# Designing a minibinder against emfourin

The target was the protealysin inhibitor emfourin, from Arthrobacter.

Target sequence: MKLTVRIGGGFAGVVSVIAVDSTILPVAQAQALAAEVDRAQLRSIEPPAAAQRRPDAQLYEVLLQDGEKRFKLHFTDESIPADVEKLVHWMRQCPDRQESLEA

Starting binder sequence: MSERERKRRNKRILFGLYERFKRKKIALKRAIREGDREAIEEYREFLRSMGKTFKNLFETLSDEELREYAMRLYEEVERL

In silico complex, binder last:
């Protein structure tokens, strides 16, 4: 499975991208990713209705690729569930993460 | 792309953000001197967005030099 989070928005025009891909990880880290994804309940979160946002809001796009299934969710810094925020924190601490910037 | 090339690209992006930050900071100071309330609010909103970006870059990037640079910029926004 591969988890990708894109974080950006506002006036800066720069998007941070973090990805963790279990197909290139040792088994222990691949199991950790699966456990973190389950804890965040990504597969069962209902897509949020369109929400008002402040012009300076941080935007999150969370993409889970699980075999042939794709789950894509959008949040703001005001709407992101705590368990999803913990998942993003875990990804930022993952030494095997792929990181990049888009401008 | 090699790690060195990625670092150079990321550094260029971060430097470009710094240049935009500097220009907007100057504009904010001028708007304050002139009492232009609409411009003050607009520029402060822009600078808050930049601060969130600098913090996000600090939390995302693994390169220590770039992390330190992003944190310094975040701290500058916080002092405004």

All structures and outcomes described here were computational predictions of the binding interface, and none was measured.

1. Following the binder swaps T53S and L57R, the complex showed much weaker predicted binding than the parent, the best design so far and here the starting sequence. Binder T53 had rested against target A12, and L57 against target L101. The variant could not be placed reliably on the target. A charged arginine may have suited the hydrophobic contact poorly, but the two swaps could not be separated.

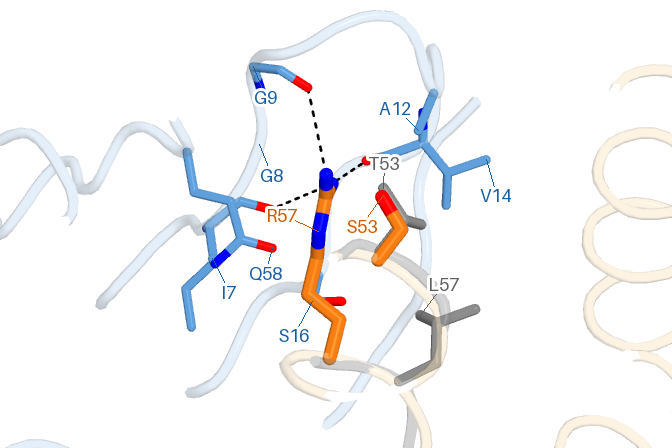
Binder swaps L57R and T53S near target A12, V14 and S16, with old side chains in gray, new ones in orange and target residues in blue. Here and below, any dashes link polar atoms that lie close in one sampled model; the text counts only contacts that most of the models share.

2. The variant carrying I13V and R48A was predicted to bind more weakly than the parent. The smaller valine still reached target V14, L101 and A103. Alanine at binder position 48 escaped the like charge of target R54 but gave up the salt bridge to target D56. New hydrogen bonds from binder R6 and N10 to the target backbone apparently did not compensate.

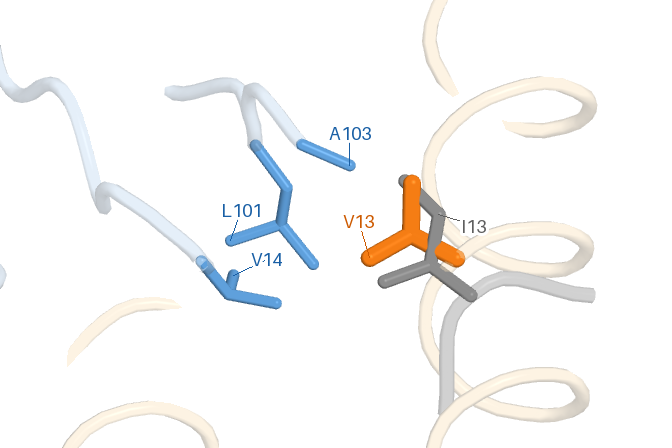
Binder swap I13V beside target V14, L101 and A103.

3. Together, L17F and T53S reduced predicted affinity sharply. Binder F17 met target A12 and V14, as leucine had, but S53 only grazed the surrounding target loop, and binder S49 lost its hydrogen bond to the backbone of target F11. Threonine's methyl group may have filled space that serine left empty, although the bulkier phenylalanine could also have been responsible.

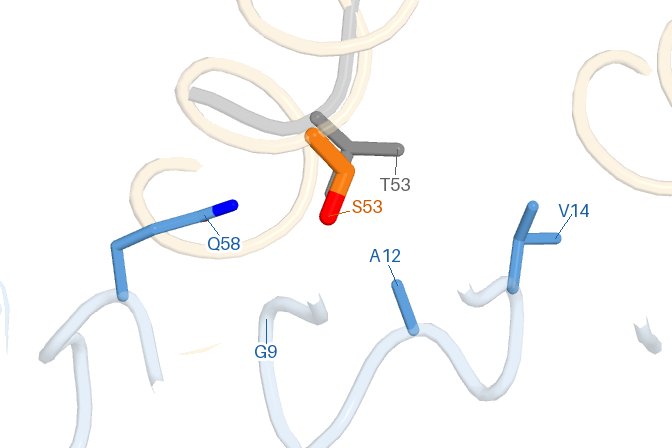
Binder swap T53S near target G9, A12, V14 and Q58.

4. Next came T60E, L61K and S62E. Predicted affinity fell steeply, and no dependable binding arrangement emerged. In the parent, binder T60 had lain against target S16 and I18, L61 had covered target L101, and S62 had hydrogen-bonded to target E99. The swaps put charges on two packing positions and an acid beside an acid, any of which might have disrupted the interface.

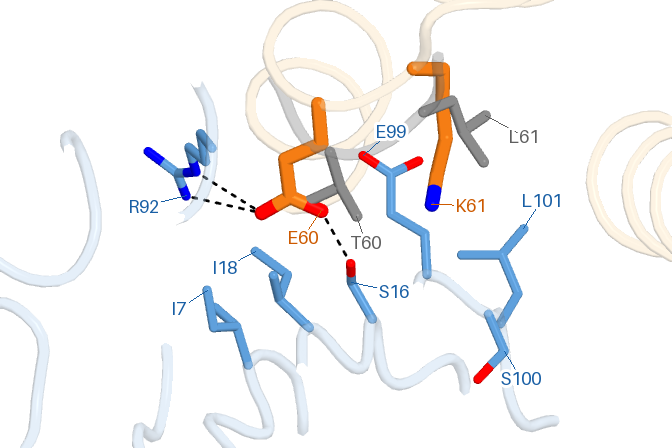
Binder swaps T60E and L61K near target S16, I18, E99 and L101.

5. Following R9Q, L17H and E59D, predicted binding was severely impaired, and the binder's position became uncertain. Binder R9 had hydrogen-bonded to the backbone of target L101, L17 had touched target A12 and V14, and E59 had formed a salt bridge with target R92. A polar histidine against small hydrophobic side chains was a plausible cause, though an unproven one.

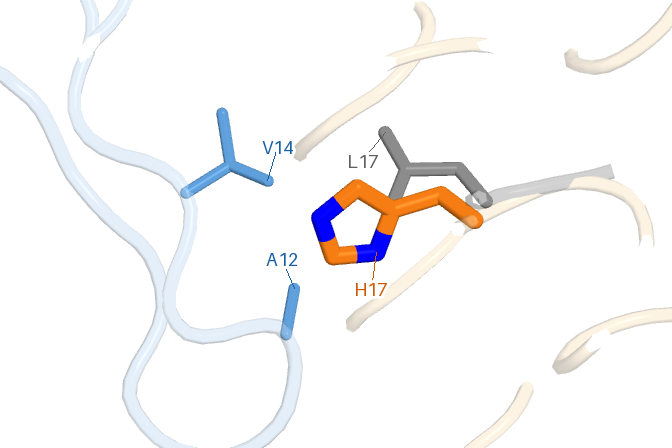
Binder swap L17H beside target A12 and V14.

6. The variant with E45S and E59D was predicted to bind more strongly than the parent, and it became the new parent. Binder E45 had touched target P55 but held a negative charge close to target D56. Serine removed that charge and made only light contact. Binder D59 stayed against target R92 without the salt bridge. Relief of repulsion seemed the likelier source of the gain, although neither swap was tested alone.

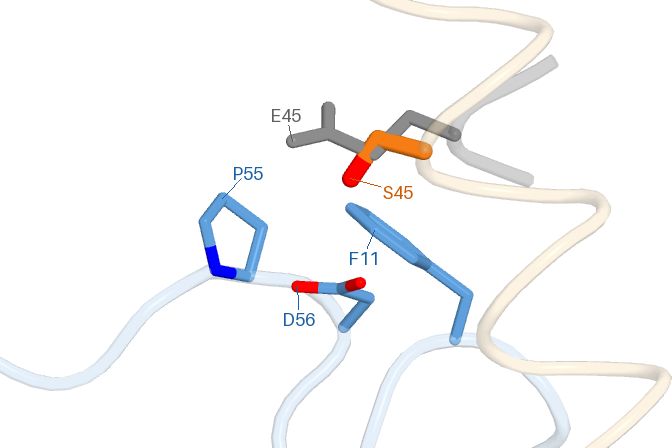
Binder swap E45S near target F11, P55 and D56.

7. The pair N10D and F46L lowered predicted affinity. Binder D10 still touched target L101, and L46 still touched target F11. Elsewhere, binder S49 and T60 lost hydrogen bonds to target F11 and S16, respectively, and binder M50 left target A12. Leucine may have supported the target's aromatic ring less well than phenylalanine, or the new charge may have been unwelcome beside a leucine.

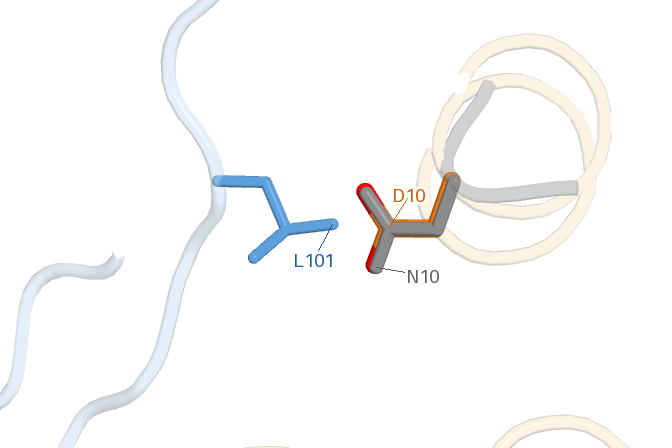
Binder swap N10D beside target L101.

8. Then came S45V, F46A and L61P, and predicted affinity dropped greatly. Binder V45 made fuller contact with target F11, P55 and D56, but A46 offered F11 only a methyl group. Binder P61 touched target R97 instead of L101. Hydrogen bonds from binder R20 and N56 to the target also disappeared. Removing large hydrophobic side chains at separate sites probably outweighed anything valine added.

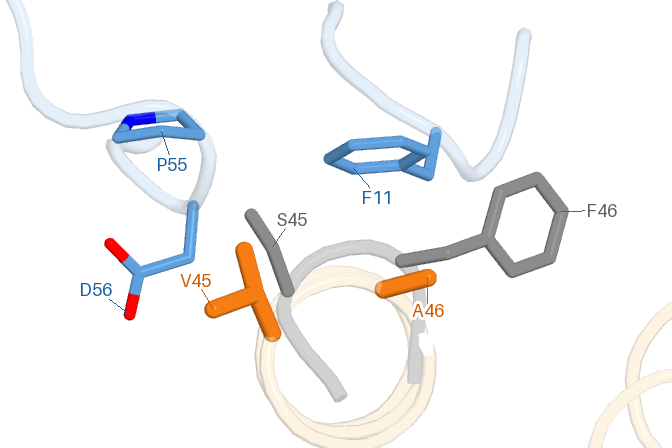
Binder swaps S45V and F46A near target F11, P55 and D56.

9. Following F46L and S49E, the complex showed weaker predicted binding. Binder S49 had hydrogen-bonded to the backbone of target F11. The longer glutamate bonded to the backbone of target G9 and A12 instead, while bringing a negative charge against target D56. Binder M50 again left target A12. Since F46L had already appeared in a weaker variant, the loss could not be assigned to glutamate.

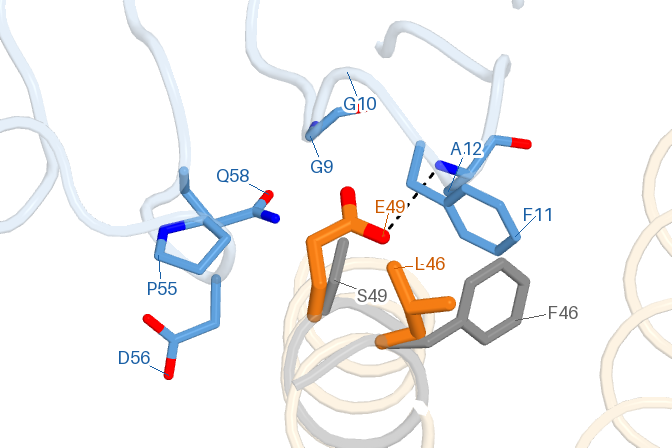
Binder swaps S49E and F46L near target G9, F11, A12 and D56.

10. The variant combining N10I, S45N and N56W was predicted to bind far more weakly than the parent. Binder I10 kept contact with target L101, and N45 touched target P55. Binder N56 had hydrogen-bonded to target S16, R92 and the backbone of I7. Tryptophan reached target Y60 and V88 but kept only the bond to S16. Its bulk may have displaced nearby binder residues, since T60 left target S16 and L61 left target L101.

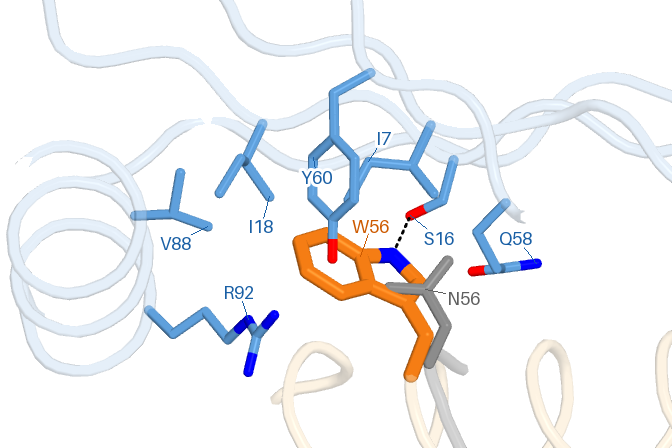
Binder swap N56W among target I7, S16, Y60, V88 and R92.

11. The combination L57V, D59N and L61M was roughly neutral for predicted affinity, and the parent was retained. Binder V57 still met target L101, M61 spread across target E99, S100 and L101, and N59 only brushed target R92. Positions 57 and 61 thus appeared to tolerate other hydrophobic side chains. The contacts lost in variant 7 vanished here too, so their loss alone was a poor explanation for that earlier decline.

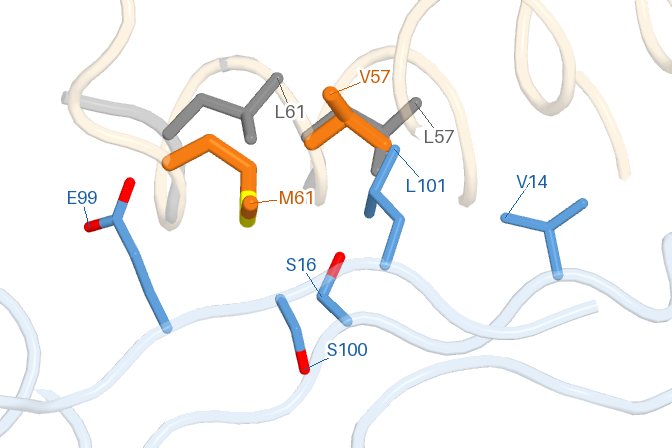
Binder swaps L61M and L57V near target V14, E99, S100 and L101.

12. The next swaps were R48K, T53I and L61K. Predicted affinity worsened greatly, with no trustworthy placement of the binder. Lysine preserved the charge that binder R48 had offered target D56, but isoleucine enlarged the side chain facing target A12, and K61 put a charge where leucine had covered target L101. Crowding and a lost hydrophobic contact were both possible causes.

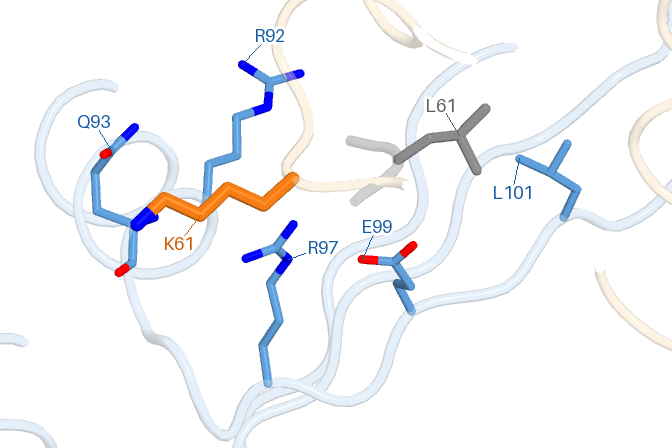
Binder swap L61K near target R97, E99 and L101, with the variant laid onto the earlier design's pose.

13. Following I13V, R20K and F46A, predicted binding was impaired. Binder V13 and A46 kept their target partners with less surface to offer. Binder K20 retained the hydrogen bond to the backbone of target A12 but not the one to F11, perhaps because lysine has fewer donor groups than arginine. Both I13V and F46A had appeared in weaker variants before, which suggested that these sites preferred the larger side chains.

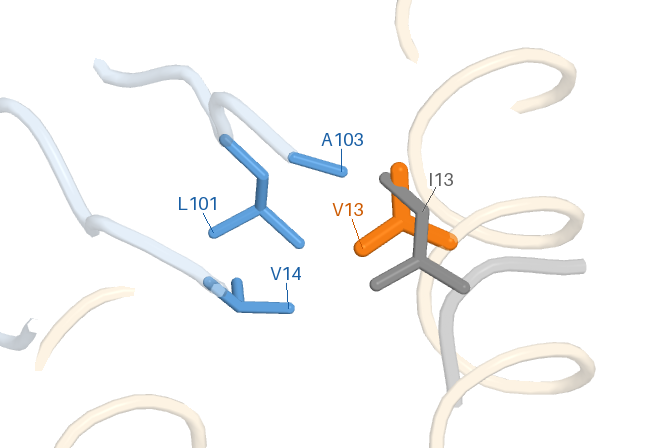
Binder swap I13V against target V14, L101 and A103.

14. The variant with R9D and N56F had far weaker predicted binding than the parent, and its docking was unresolved. Aspartate reversed the charge of binder R9, which had bonded to the backbone of target L101. Phenylalanine could make none of the side-chain hydrogen bonds that binder N56 had formed around target I7, S16 and R92. As with tryptophan, a large ring may have fitted this site badly.

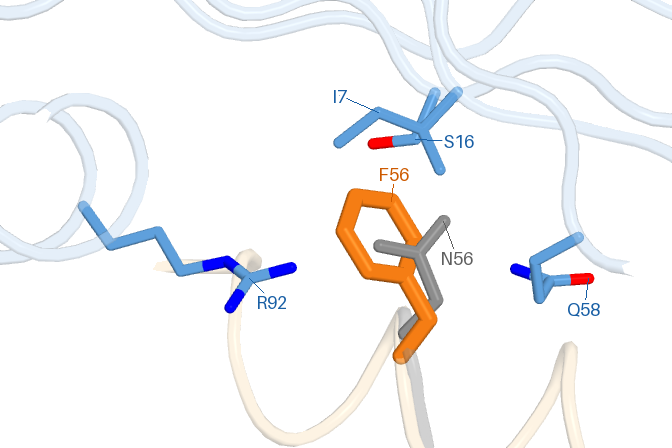
Binder swap N56F near target I7, S16, Q58 and R92.

15. Together, F15K and R44E left predicted affinity about the same, and neither was carried forward. Neither binder position made lasting contact with the target before or after, which probably explained the tolerance of such large chemical changes. Binder N56 lost its hydrogen bond to the backbone of target I7 without evident cost.

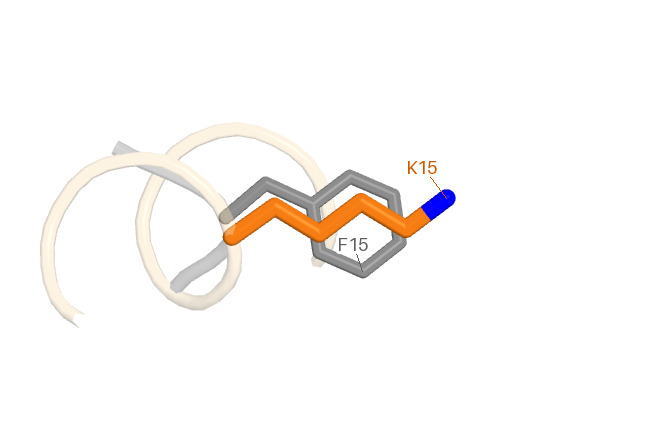
Binder swap F15K, with no target residue close enough to be drawn.

16. Then came I13K, S45A and T60Q. Predicted affinity fell heavily, and the modelled complex was too uncertain to read for contacts. Lysine introduced a charge where binder I13 had nestled among target V14, L101 and A103. Glutamine replaced the compact T60 against target S16 and I18. Either seemed more disruptive than alanine at the lightly engaged binder position 45.

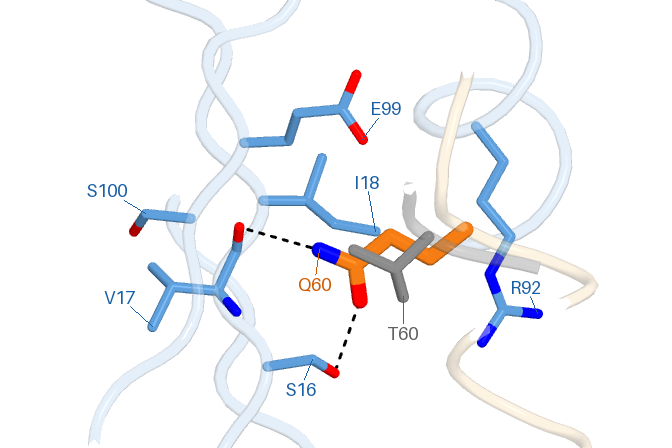
Binder swap T60Q near target S16, I18, R92 and E99.

17. Following R9M and S45N, predicted binding was essentially unchanged, and the parent stayed. Binder M9 gave up the hydrogen bond to the backbone of target L101 and only skimmed that residue, while N45 settled against target P55. The R9 bond therefore looked dispensable. The tolerance of S45N also pointed toward N10I or N56W as the cause of the loss in variant 10.

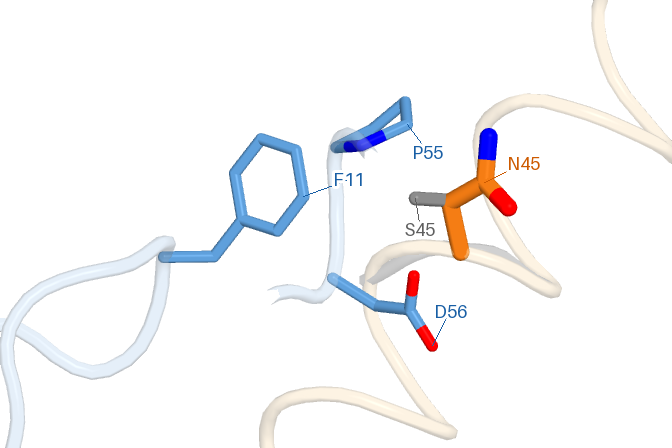
Binder swap S45N near target F11, P55 and D56.

18. The variant with F46L and S49D was predicted to bind much more weakly than the parent. Binder L46 still touched target F11, and D49 kept the hydrogen bond to its backbone, but binder R48 lost its salt bridge to target D56. Aspartate may have repelled D56 or competed for the arginine. Variant 9 differed only in having glutamate at position 49, so the shorter acid appeared to be the less suitable.

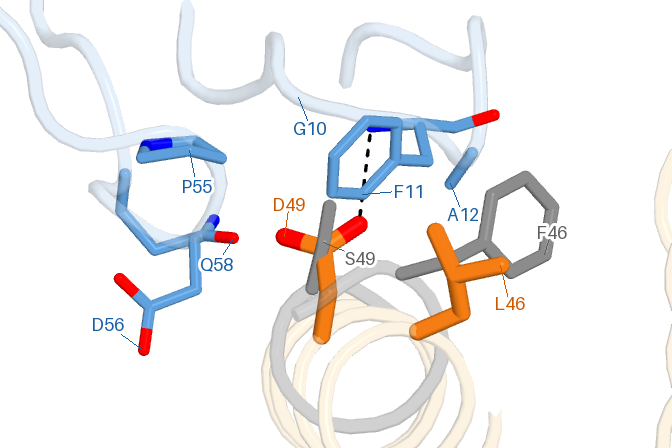
Binder swaps S49D and F46L near target G10, F11, A12 and D56.

19. The combination I40R, E65D and R67K enhanced predicted affinity, and this variant became the parent. None of these binder positions contacted the target steadily, before or after. Elsewhere, binder R6 gained a salt bridge and N10 a hydrogen bond to target E99, while binder R20, N56 and T60 lost hydrogen bonds to target F11, I7 and S16, respectively. The contacts did not explain how the distant swaps produced the gain.

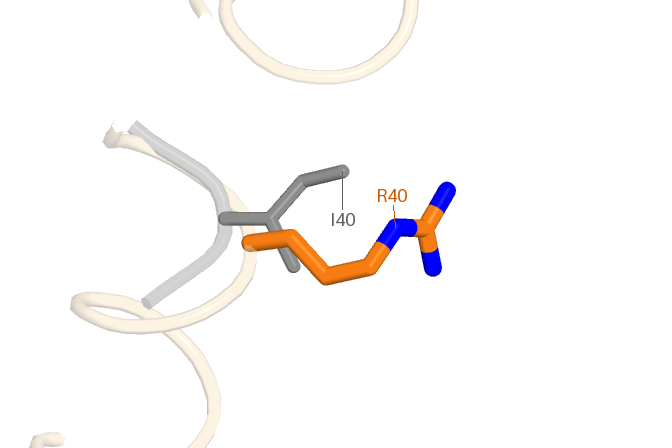
Binder swap I40R, with no target residue close enough to be drawn.

Variant 19 was the best design overall, carrying I40R, E45S, E59D, E65D and R67K. Its interface was modelled with confidence, and its predicted binding was far stronger than that of the starting design.

Final binder sequence: MSERERKRRNKRILFGLYERFKRKKIALKRAIREGDREAREEYRSFLRSMGKTFKNLFDTLSDEDLKEYAMRLYEEVERL

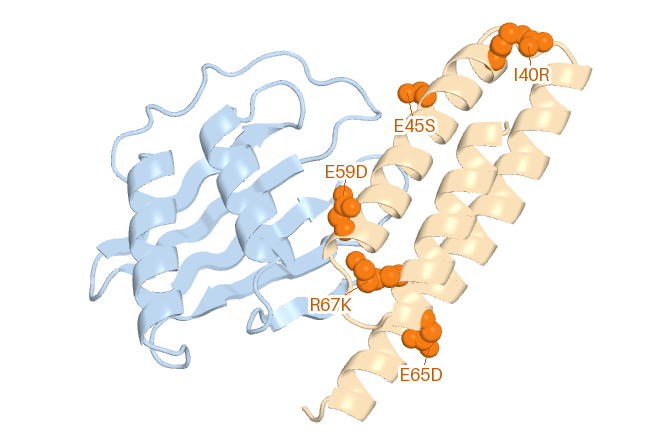
The whole final complex, with the target in pale blue, the binder in pale orange and the side chains that differ from the start as orange spheres.

The predictions favored hydrophobic cover for the target's F11, A12 and V14 and for its L101. On the binder, that meant phenylalanine at 46, leucine at 17, isoleucine at 13 and threonine at 53. Positions 57 and 61 suited leucine but accepted valine and methionine, respectively, in one combined variant.

Around this core, the predictions favored compact polar binder residues: S49 at the backbone of target F11, N56 between target S16 and R92, T60 against target I18, and S62 beside target E99. Near the acidic target D56, they favored positive charge from binder R48 and the untested K52, with a small neutral residue at 45. Binder positions 9 and 59 appeared not to need their original hydrogen bond or salt bridge.

The changes to avoid, by these predictions, were charges at binder positions 13, 57 and 61, acids at 45 and 49, aromatic rings at 56, longer side chains at 60, and smaller ones at 13 and 46. Because the swaps were always tested in groups, each of these preferences remained an inference.